Student: What surface does this antibody Fv cover on its target, a chagasin domain protein of the proteinase inhibitor I42 family from Mesorhizobium?

The target: MANERATMNFQPAIGEQIVVELPATPGAGVVWSVPPAPAGCTITQIESKPDDTGIGGTTLQRFTVSCGKPGQIQLRFELKRPWEDIVRAVQPVTIDVK

The starting design: VH: EVQLVESGGGLIQPGGSLRLSCVVSGFTLSKNFMSWIRQAPGKGLEWVSVINLDGEIFYADSVKGRFTISRDSSQNTLYLQMNSLRAEDTAVYYCARDDSGFDAWGQGTLVTVSS VL: DIQMTQSPSPLSASVGDRVTITCQASQDVYILFNWYQQKPGKAPKLLIHDASSLQAGVPSRFSGSGSGTDFTFTISSLQPEDIATYYCQQVFYGSFTFGGGTKVEIK

Folding the sequences together gives this model.
């Protein structure tokens, strides 16, 4: 399981939007893929922003997630070139909706 | 069978302009990420610019606003228009294909910027 | 800007020696990391991509390892034709930064 990052954890209320921000380099073609939304959840990629915390040349890909039912949701974002099968990193995300 | 041939280098005064060309064969230029990389004499490698599959373009900060990458897919030719040249732009300029790394390179063309 | 620290430079070794070159990125670049060989007067040649994947046609004495910030390139048994300068490169951040290079010489 090379390149699996430490899990990000969120504890939103029902219907509360969280934002997952992940650094990417579109110029190299390497971006985070959006996982399929689980039933009861909406995942939307929104406009990226400059990476203020990183060294120049990166952007932060941004994904909003909101879920309408309580429970635990596990998502896995994958870093890859979209036309290639190779997954270069995985970002696990756990959402514990109250 | 894969070949990349750069041309257009030469001696130019500071503030001048040059256009570099890279003619490719053995692959389709518009179906590959294409970059320019430069190397000052006796120095290391520096990435300059990329044009990706969708035609999106990115530049190194050191050349942004002065250099323009473009391509002509009908001629299988990549270009680098270099304006407002400075002494620190003196280098051998390579074009390269990016397919999980710069896996094919030309032999380079020398640009010398000197008074 | 991301800093890439490549060491040693230069490096002298004997034919048959195991040669190790290291490269450290100032930020996490995952496995988006490549190694190149450049002989005098020639363009660089890609040897290793994605930290450890050997490019087709590259001899098996070359290998790479690492992830995150610390990367290692190894020549298991140095050959005379391996005299060259070796460059690491990160390809996660948009500067696509190369290391400063390691010139490998035969004693």
């Amino acid at each position: 399981m090379a390149n699996e990052r430490a899990t990000m954890n969120f504890q939103p209320a029902i219907g509360e939007q969280i934002v997952v921000e992940l650094p990417a380099t579109p110029g190299a073609g390497v971006v985070w893929s959006v996982p399929p939304a689980p039933a009861g959840c909406t995942i939307t990629q929104i406009e990226s922003k400059p990476d203020d915390t990183g060294i120049g040349g990166t952007t932060l890909q941004r994904f909003t997630v909101s879920c309408g039912k309580p429970g635990q949701i596990q998502l896995r974002f994958e870093l890859k070139r979209p036309w290639e099968d190779i997954v270069r990193a995985v970002q696990p995300v756990t959402i514990d909706v109250k | 069978e894969v070949q990349l041939v750069e041309s257009g280098g030469g001696l130019i005064q500071p503030g001048g302009s040059l256009r570099l060309s890279c003619v490719v064969s053995g692959f389709t230029l518009s179906k590959n990420f294409m970059s320019w990389i430069r190397q000052a004499p006796g120095k290391g490698l520096e990435w300059v610019s990329v044009i990706n599959l969708d035609g999106e373009i990115f530049y190194a900060d050191s050349v942004k606003g002065r250099f323009t990458i473009s391509r002509d897919s009908s001629q299988n030719t990549l270009y680098l228009q270099m304006n407002s040249l400075r002494a620190e732009d003196t280098a051998v300029y390579y074009c390269a294909r990016d397919d999980s790394g710069f896996d094919a390179w030309g032999q380079g063309t020398l640009v010398t910027v000197s008074s | 800007d991301i800093q890439m620290t490549q060491s040693p430079s230069p490096l002298s070794a004997s034919v048959g020696d195991r040669v190790t070159i290291t490269c450290q990125a100032s930020q996490d670049v995952y496995i988006l990391f490549n190694w190149y060989q450049q002989k005098p007067g020639k363009a660089p040649k890609l040897l290793i991509h994605d930290a450890s994947s050997l490019q087709a046609g590259v001899p098996s004495r070359f290998s790479g390892s690492g992830s995150g910030t610390d990367f290692t390139f190894t020549i298991s048994s140095l050959q005379p034709e391996d005299i060259a300068t070796y460059y690491c490169q990160q390809v996660f951040y948009g500067s696509f930064t190369f290391g400063g290079g390691t010139k490998v010489e035969i004693k």

Tutor: It covers the stretch from P23 to W32, a loop around I55 to T58, and the region from L79 to A89, with R5 alongside. Those are target residues; binder residues are labelled heavy-chain or light-chain and numbered sequentially along each chain. Every structure and binding verdict here is predicted, and none is measured. Each step is compared with the template, the best design so far.

Student: Take heavy-chain D to L at position 98 with S to R at position 100, both in CDR-H3. Is that a stronger or weaker binder?

Tutor: Stronger, by prediction, so it becomes the template. Heavy-chain L98 gives up a salt bridge to target R81, but touches A28 and hydrogen-bonds to R81 through the backbone, while heavy-chain D99 takes over the bridge. Heavy-chain R100 reaches farther than the serine, pairing with E84 and lying against I86, albeit near the positive R88. Either mutation could be responsible.

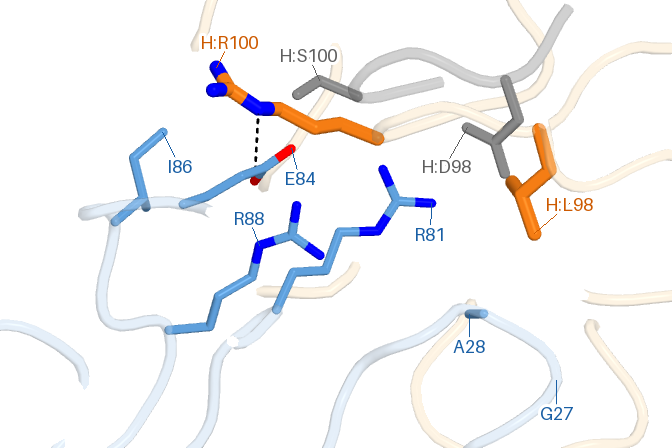
Heavy-chain D to L at 98 and S to R at 100 near target A28, R81, E84 and I86, with old side chains gray, new ones orange and target residues blue. These views use one predicted model apiece and draw its polar contacts as dashes; some don't hold up in repeat predictions, and the text doesn't count them.

Student: Should heavy-chain L to Y at position 98, with light-chain F to L at position 96, count as a gain of binding?

Tutor: No, predicted binding drops sharply, and the template stays. Heavy-chain L98 meets target A28 and R81, and light-chain F96 covers T25, G27 and A28. The variant has no reliable placement, so crowding by the tyrosine and a gap left by the lost ring are only guesses.

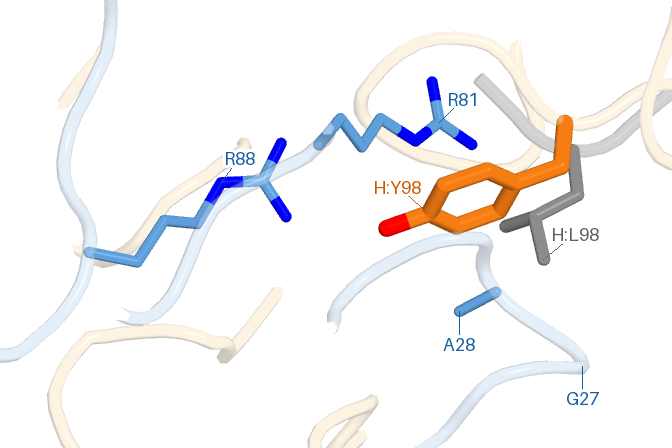
Heavy-chain L to Y at 98, laid onto the template's pose, near target A28 and R81.

Student: Does heavy-chain F to L at position 33, in CDR-H1, improve or worsen binding?

Tutor: Neither; it looks neutral in the prediction, and we keep the template. The ring touches target G27, A28, G29 and W83. Leucine retains A28 and W83, and heavy-chain N52 gains a hydrogen bond to the P26 backbone. A sizeable hydrophobic side chain seems sufficient here.

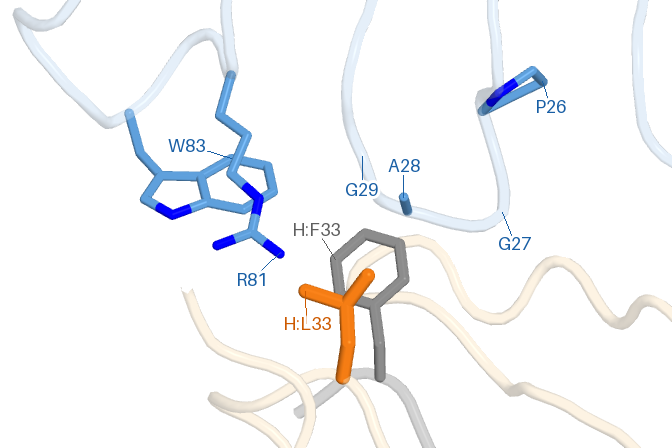
Heavy-chain F to L at 33 beside target G27, A28, G29 and W83.

Student: Where does light-chain S to P at position 95, in CDR-L3, belong: stronger, weaker or no change?

Tutor: No predicted change, so it is not kept. Proline has no amide hydrogen to donate, and it loses the serine's backbone hydrogen bond with target G56, only grazing I55. New contacts from light-chain Y30 and F92 may compensate.

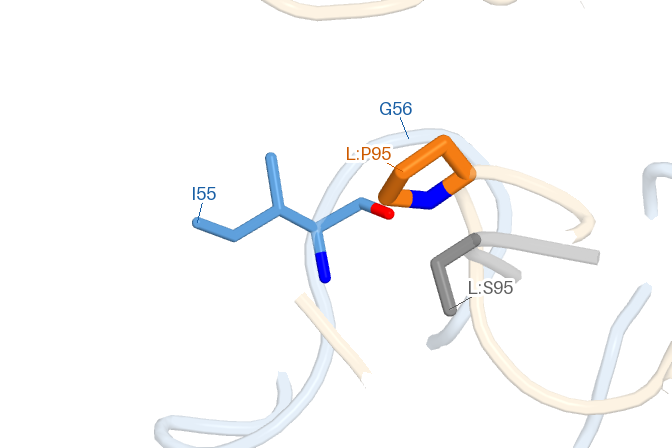
Light-chain S to P at 95 near target I55 and G56.

Student: Does heavy-chain G in place of F, that is F to G at position 33, make the binder stick better?

Tutor: No, the prediction is far worse, and phenylalanine stays. No trustworthy complex emerges. Glycine leaves no side chain to rest against target A28 and W83, which probably removes the support that leucine can still supply.

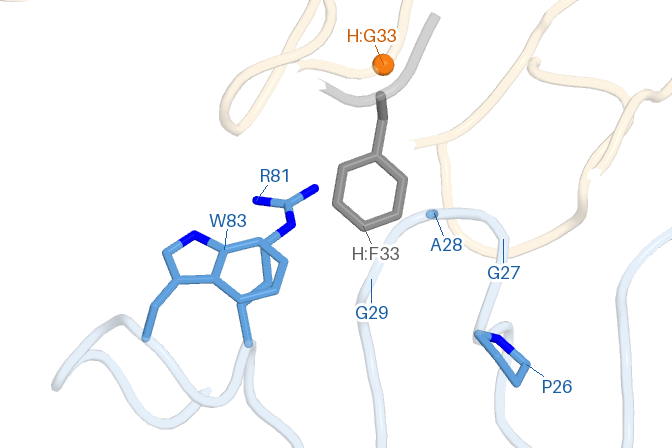
Heavy-chain F to G at 33 near target A28 and W83.

Student: Now combine heavy-chain D to Y at position 99 with light-chain Y to F at position 93 and G to I at position 94. Stronger or weaker?

Tutor: Predicted stronger, and all three are carried forward. Heavy-chain Y99 sacrifices the bonds to target R81, but rests against E84, where the aspartate faced a like charge. Light-chain F93 keeps I55 and lets go of T58. Light-chain I94 trades glycine's backbone hydrogen bonds with G56 and T58 for contact with G27, A28 and G56. Charge relief and added nonpolar contact may both help.

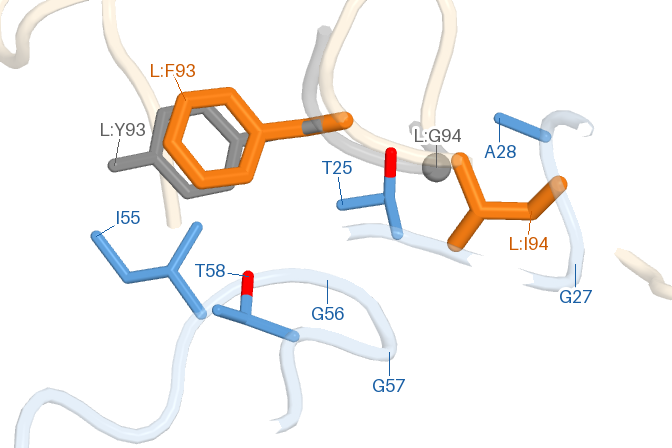
Light-chain Y to F at 93 and G to I at 94, with the old binder laid onto the new pose, near target G27, A28, I55 and G56.

Student: Is there a gain from light-chain Y to T at position 30 with L to Q at position 32, in CDR-L1?

Tutor: No, there is a large predicted loss, and both are discarded. Light-chain Y30 spans target R5, W32, L79 and A89, while light-chain L32 lies against V30 and R88. The variant cannot be placed with confidence. A short threonine and a polar glutamine probably cover this largely hydrophobic patch poorly.

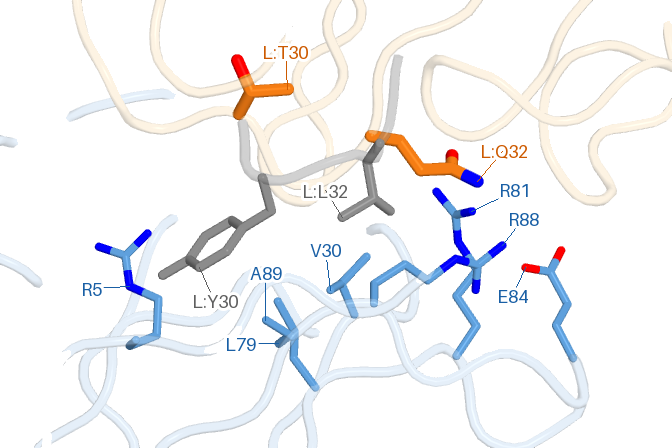
Light-chain Y to T at 30 and L to Q at 32, laid onto the template's pose, near target R5, V30, L79 and R88.

Student: Do light-chain I to E at position 31 and F to M at position 92 improve or worsen binding?

Tutor: They worsen it greatly in the prediction, so the template stands. Light-chain I31 leans on target R88, and light-chain F92 covers A24, T25 and V30. Glutamate might seem a natural partner for arginine, but it removes nonpolar contact, and methionine lacks a flat ring. With no dependable pose, the cause stays open.

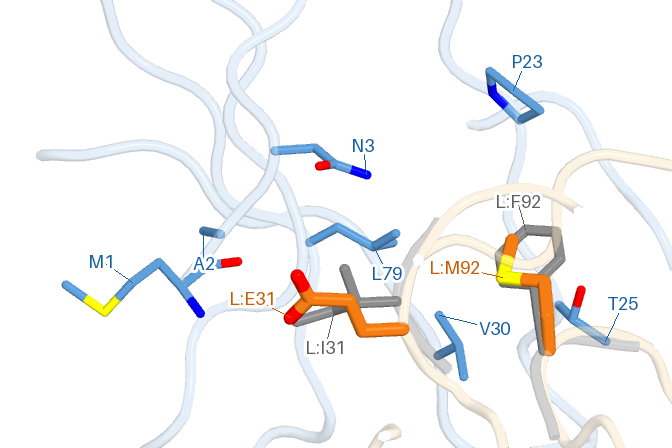
Light-chain I to E at 31 and F to M at 92, with target N3, T25 and V30.

Student: Which bin takes light-chain Q to L at position 27: stronger, weaker or unchanged?

Tutor: Stronger, as modelled, making it the new template. The glutamine lies against target I55, whereas leucine only brushes it, and light-chain I94 loses contact with G27. These contacts do not explain the gain.

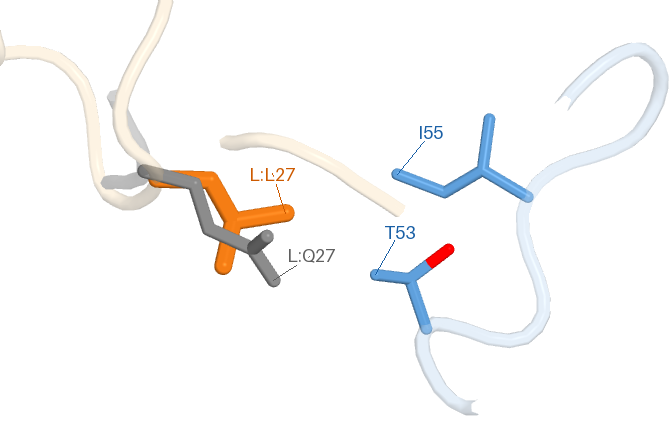
Light-chain Q to L at 27 near target T53 and I55.

Student: Does light-chain H to Y at position 49, in the framework, help it stick?

Tutor: No, predicted binding is worse, and histidine stays. It just skims target I86, and tyrosine finds no lasting contact. Light-chain I94 regains G27, but heavy-chain Y99 comes away from E84, so the larger ring may disturb the neighbouring CDR-H3.

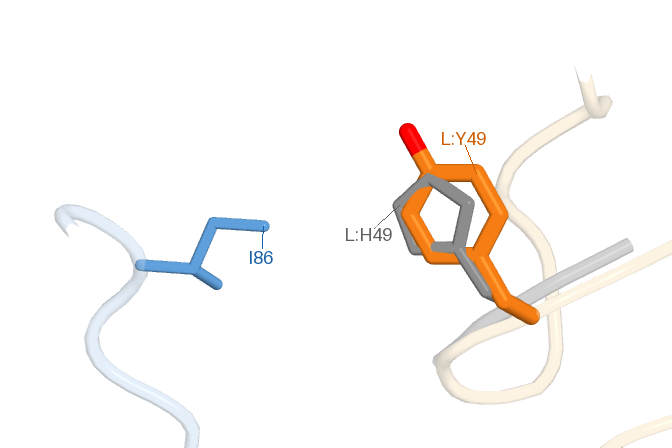
Light-chain H to Y at 49 beside target I86.

Student: With heavy-chain F to L at position 33 and Y to D at position 99, is the binder stronger or weaker?

Tutor: Predicted weaker, so neither is kept. Heavy-chain L33 holds target A28 but loses W83. Heavy-chain D99 restores the salt bridge to R81 along with the repulsion from E84, and heavy-chain R100 loses its backbone hydrogen bond and packing with E84. Leucine alone is neutral in an earlier template, so suspicion falls on the aspartate, though this step does not isolate it.

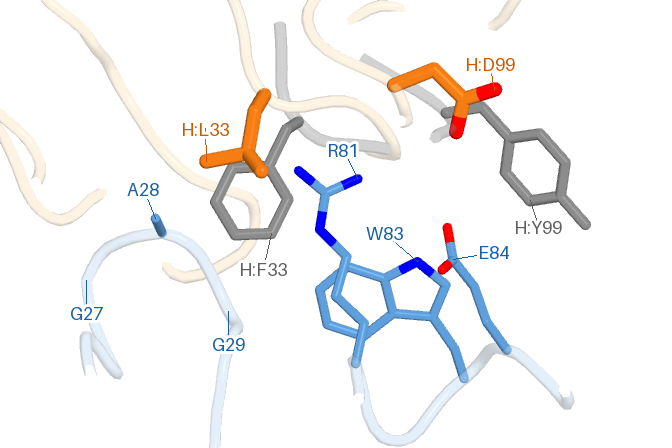
Heavy-chain F to L at 33 and Y to D at 99 near target A28, R81, W83 and E84.

Student: Would you call heavy-chain F to D at position 58, plus light-chain D to W at position 28 and Y to I at position 30, a gain-of-binding variant?

Tutor: No, it is predicted to bind far more weakly, and the template holds. No convincing pose is found. The mutations remove a CDR-H2 ring lying over target G27 and G57, a salt bridge to R5, and the tyrosine spanning R5, W32, L79 and A89. Any of these losses could matter.

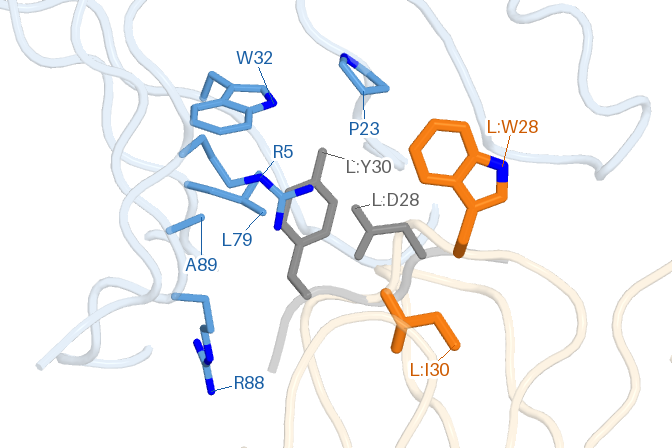
Light-chain D to W at 28 and Y to I at 30, laid onto the template's pose, near target R5, W32, L79 and A89.

Student: Is binding improved or worsened by light-chain D to N at position 50, in CDR-L2?

Tutor: Worsened, according to the prediction, so aspartate remains. Asparagine still touches target R88, but a hydrogen bond replaces the salt bridge. Since the two side chains are nearly the same shape, the negative charge appears to be what counts.

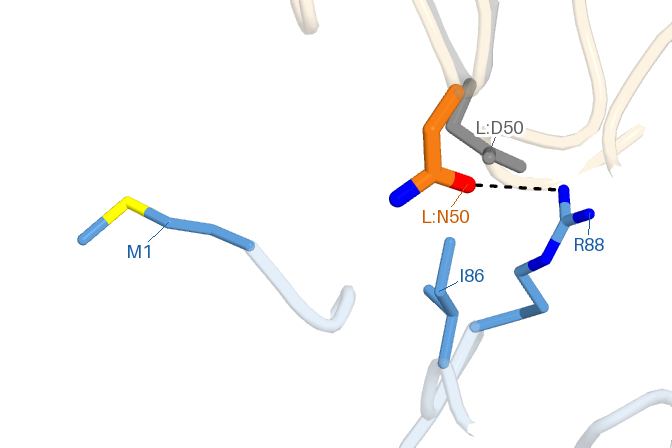
Light-chain D to N at 50 near target I86 and R88.

Student: How would you sort heavy-chain F to Y at position 58: stronger, weaker or no change?

Tutor: Stronger in the prediction, and it joins the template. The ring stays on target G27 and leaves G57, while light-chain I94 recovers G27. Glycine exposes backbone that a flat ring can cover, but no hydrogen bond to the target appears for the hydroxyl, so the reason for the gain is unclear.

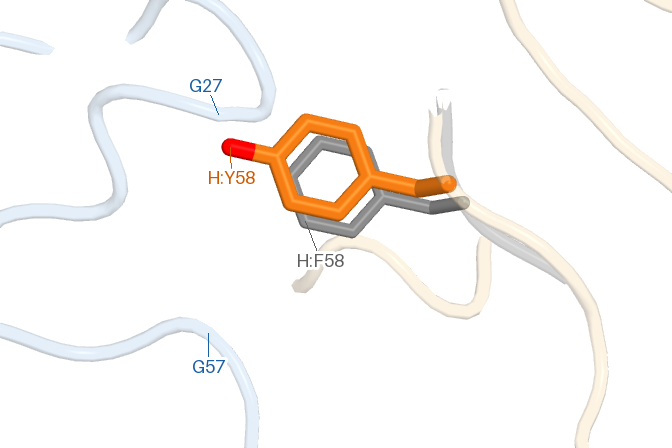
Heavy-chain F to Y at 58 beside target G27 and G57.

Student: Does it stick better with heavy-chain F to S at position 33?

Tutor: No, modelled binding is worse, and the template is unchanged. Serine touches target W83 but loses A28. Light-chain F93 and I94 gain contact with G56, while light-chain D28 and Y30 both lose R5. Together with the leucine and glycine results, this suggests that hydrophobic bulk here steadies the wider interface.

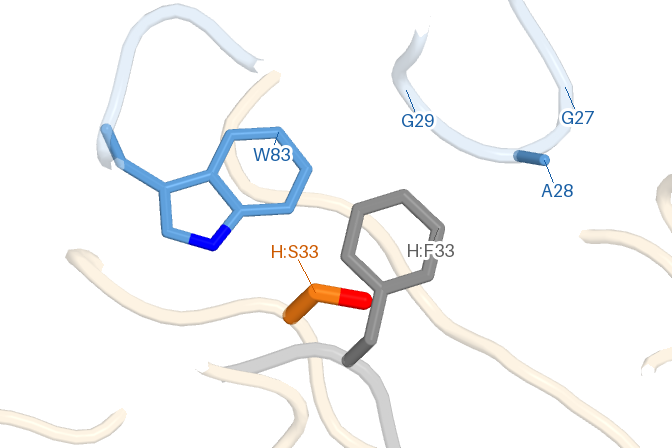
Heavy-chain F to S at 33 near target A28 and W83.

Student: Is light-chain Y to V at position 30 stronger or weaker than the template?

Tutor: Much weaker by prediction, so tyrosine stays. Its ring reaches target R5, L79 and A89, and with valine the binding mode becomes uncertain. This mutation isolates the position. Valine, like the threonine and isoleucine tried in combinations, is branched near the backbone and probably cannot span the patch.

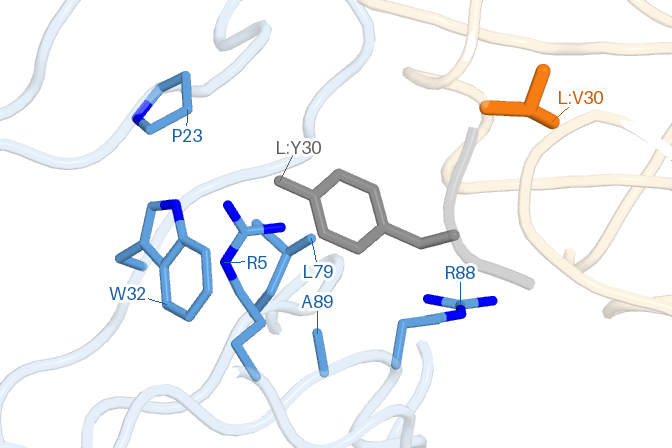
Light-chain Y to V at 30, laid onto the template's pose, near target R5, L79 and A89.

Student: Should light-chain V to S at position 91 with F to Y at position 92 be considered a gain?

Tutor: Yes, it gains predicted binding and becomes the template. Light-chain S91 preserves the backbone hydrogen bond to target R81. Light-chain Y92 keeps the contacts with T25 and V30, including the backbone hydrogen bond to T25, and adds A24. That wider coverage may help, but the two mutations are not tested apart.

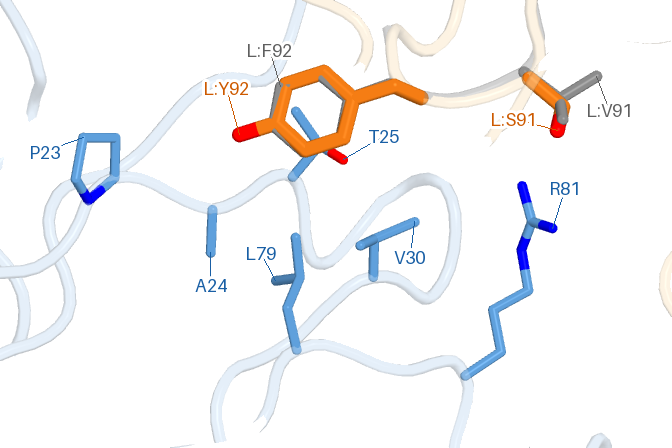
Light-chain V to S at 91 and F to Y at 92 near target A24, T25, V30 and R81.

Student: Do heavy-chain R to P at position 100 and light-chain Y to R at position 92 improve or worsen things?

Tutor: They worsen predicted binding severely, and neither is kept. The complex has no credible pose. Proline would strip away the arginine's hydrogen bonds with target E84 and its contact with I86, while the new arginine would put a charge where a ring covers A24, T25 and V30. Either could be damaging.

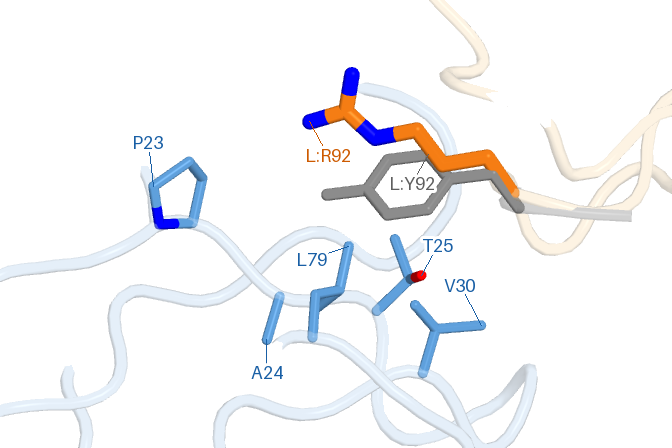
Light-chain Y to R at 92 near target A24, T25 and V30.

Student: Which design comes out best overall?

Tutor: The template we now hold, which has a confidently modelled interface and is predicted to bind far better than the start. It carries heavy-chain Y58, L98, Y99 and R100, and light-chain L27, S91, Y92, F93 and I94.

Its sequence: VH: EVQLVESGGGLIQPGGSLRLSCVVSGFTLSKNFMSWIRQAPGKGLEWVSVINLDGEIYYADSVKGRFTISRDSSQNTLYLQMNSLRAEDTAVYYCARLYRGFDAWGQGTLVTVSS VL: DIQMTQSPSPLSASVGDRVTITCQASLDVYILFNWYQQKPGKAPKLLIHDASSLQAGVPSRFSGSGSGTDFTFTISSLQPEDIATYYCQQSYFISFTFGGGTKVEIK

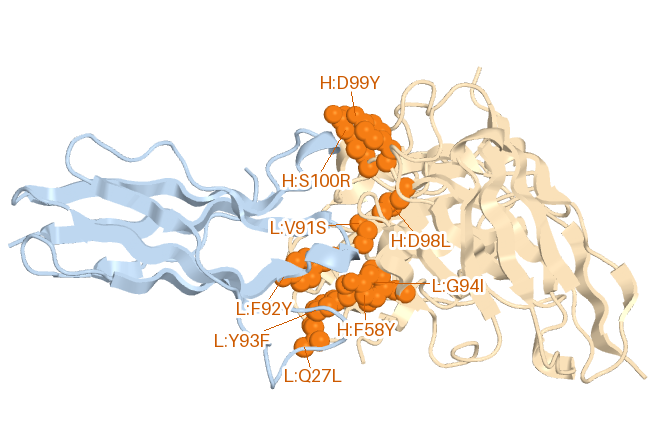
The whole final complex, with the target pale blue, the binder pale orange and side chains that differ from the start as orange spheres.

Student: So what does this target want from a binder?

Tutor: The predictions favor broad nonpolar coverage with well-placed charges. The clearest preferences are tyrosine at light-chain 30 over target R5, L79 and A89, a bulky hydrophobic residue at heavy-chain 33 against A28 and W83, and a negative charge at light-chain 50 facing R88. Tyrosine also suits heavy-chain 58 over G27.

With evidence only from combined mutations, they favor an aromatic ring at light-chain 92 over A24, T25 and V30, hydrophobic residues at light-chain 31, 32, 94 and 96, and heavy-chain Y99 and R100 around E84. They argue against shrinking light-chain 30 or heavy-chain 33 to a small side chain, neutralizing light-chain 50, putting tyrosine at light-chain 49 and, more tentatively, placing an acid next to target E84, even when it gains a salt bridge to R81.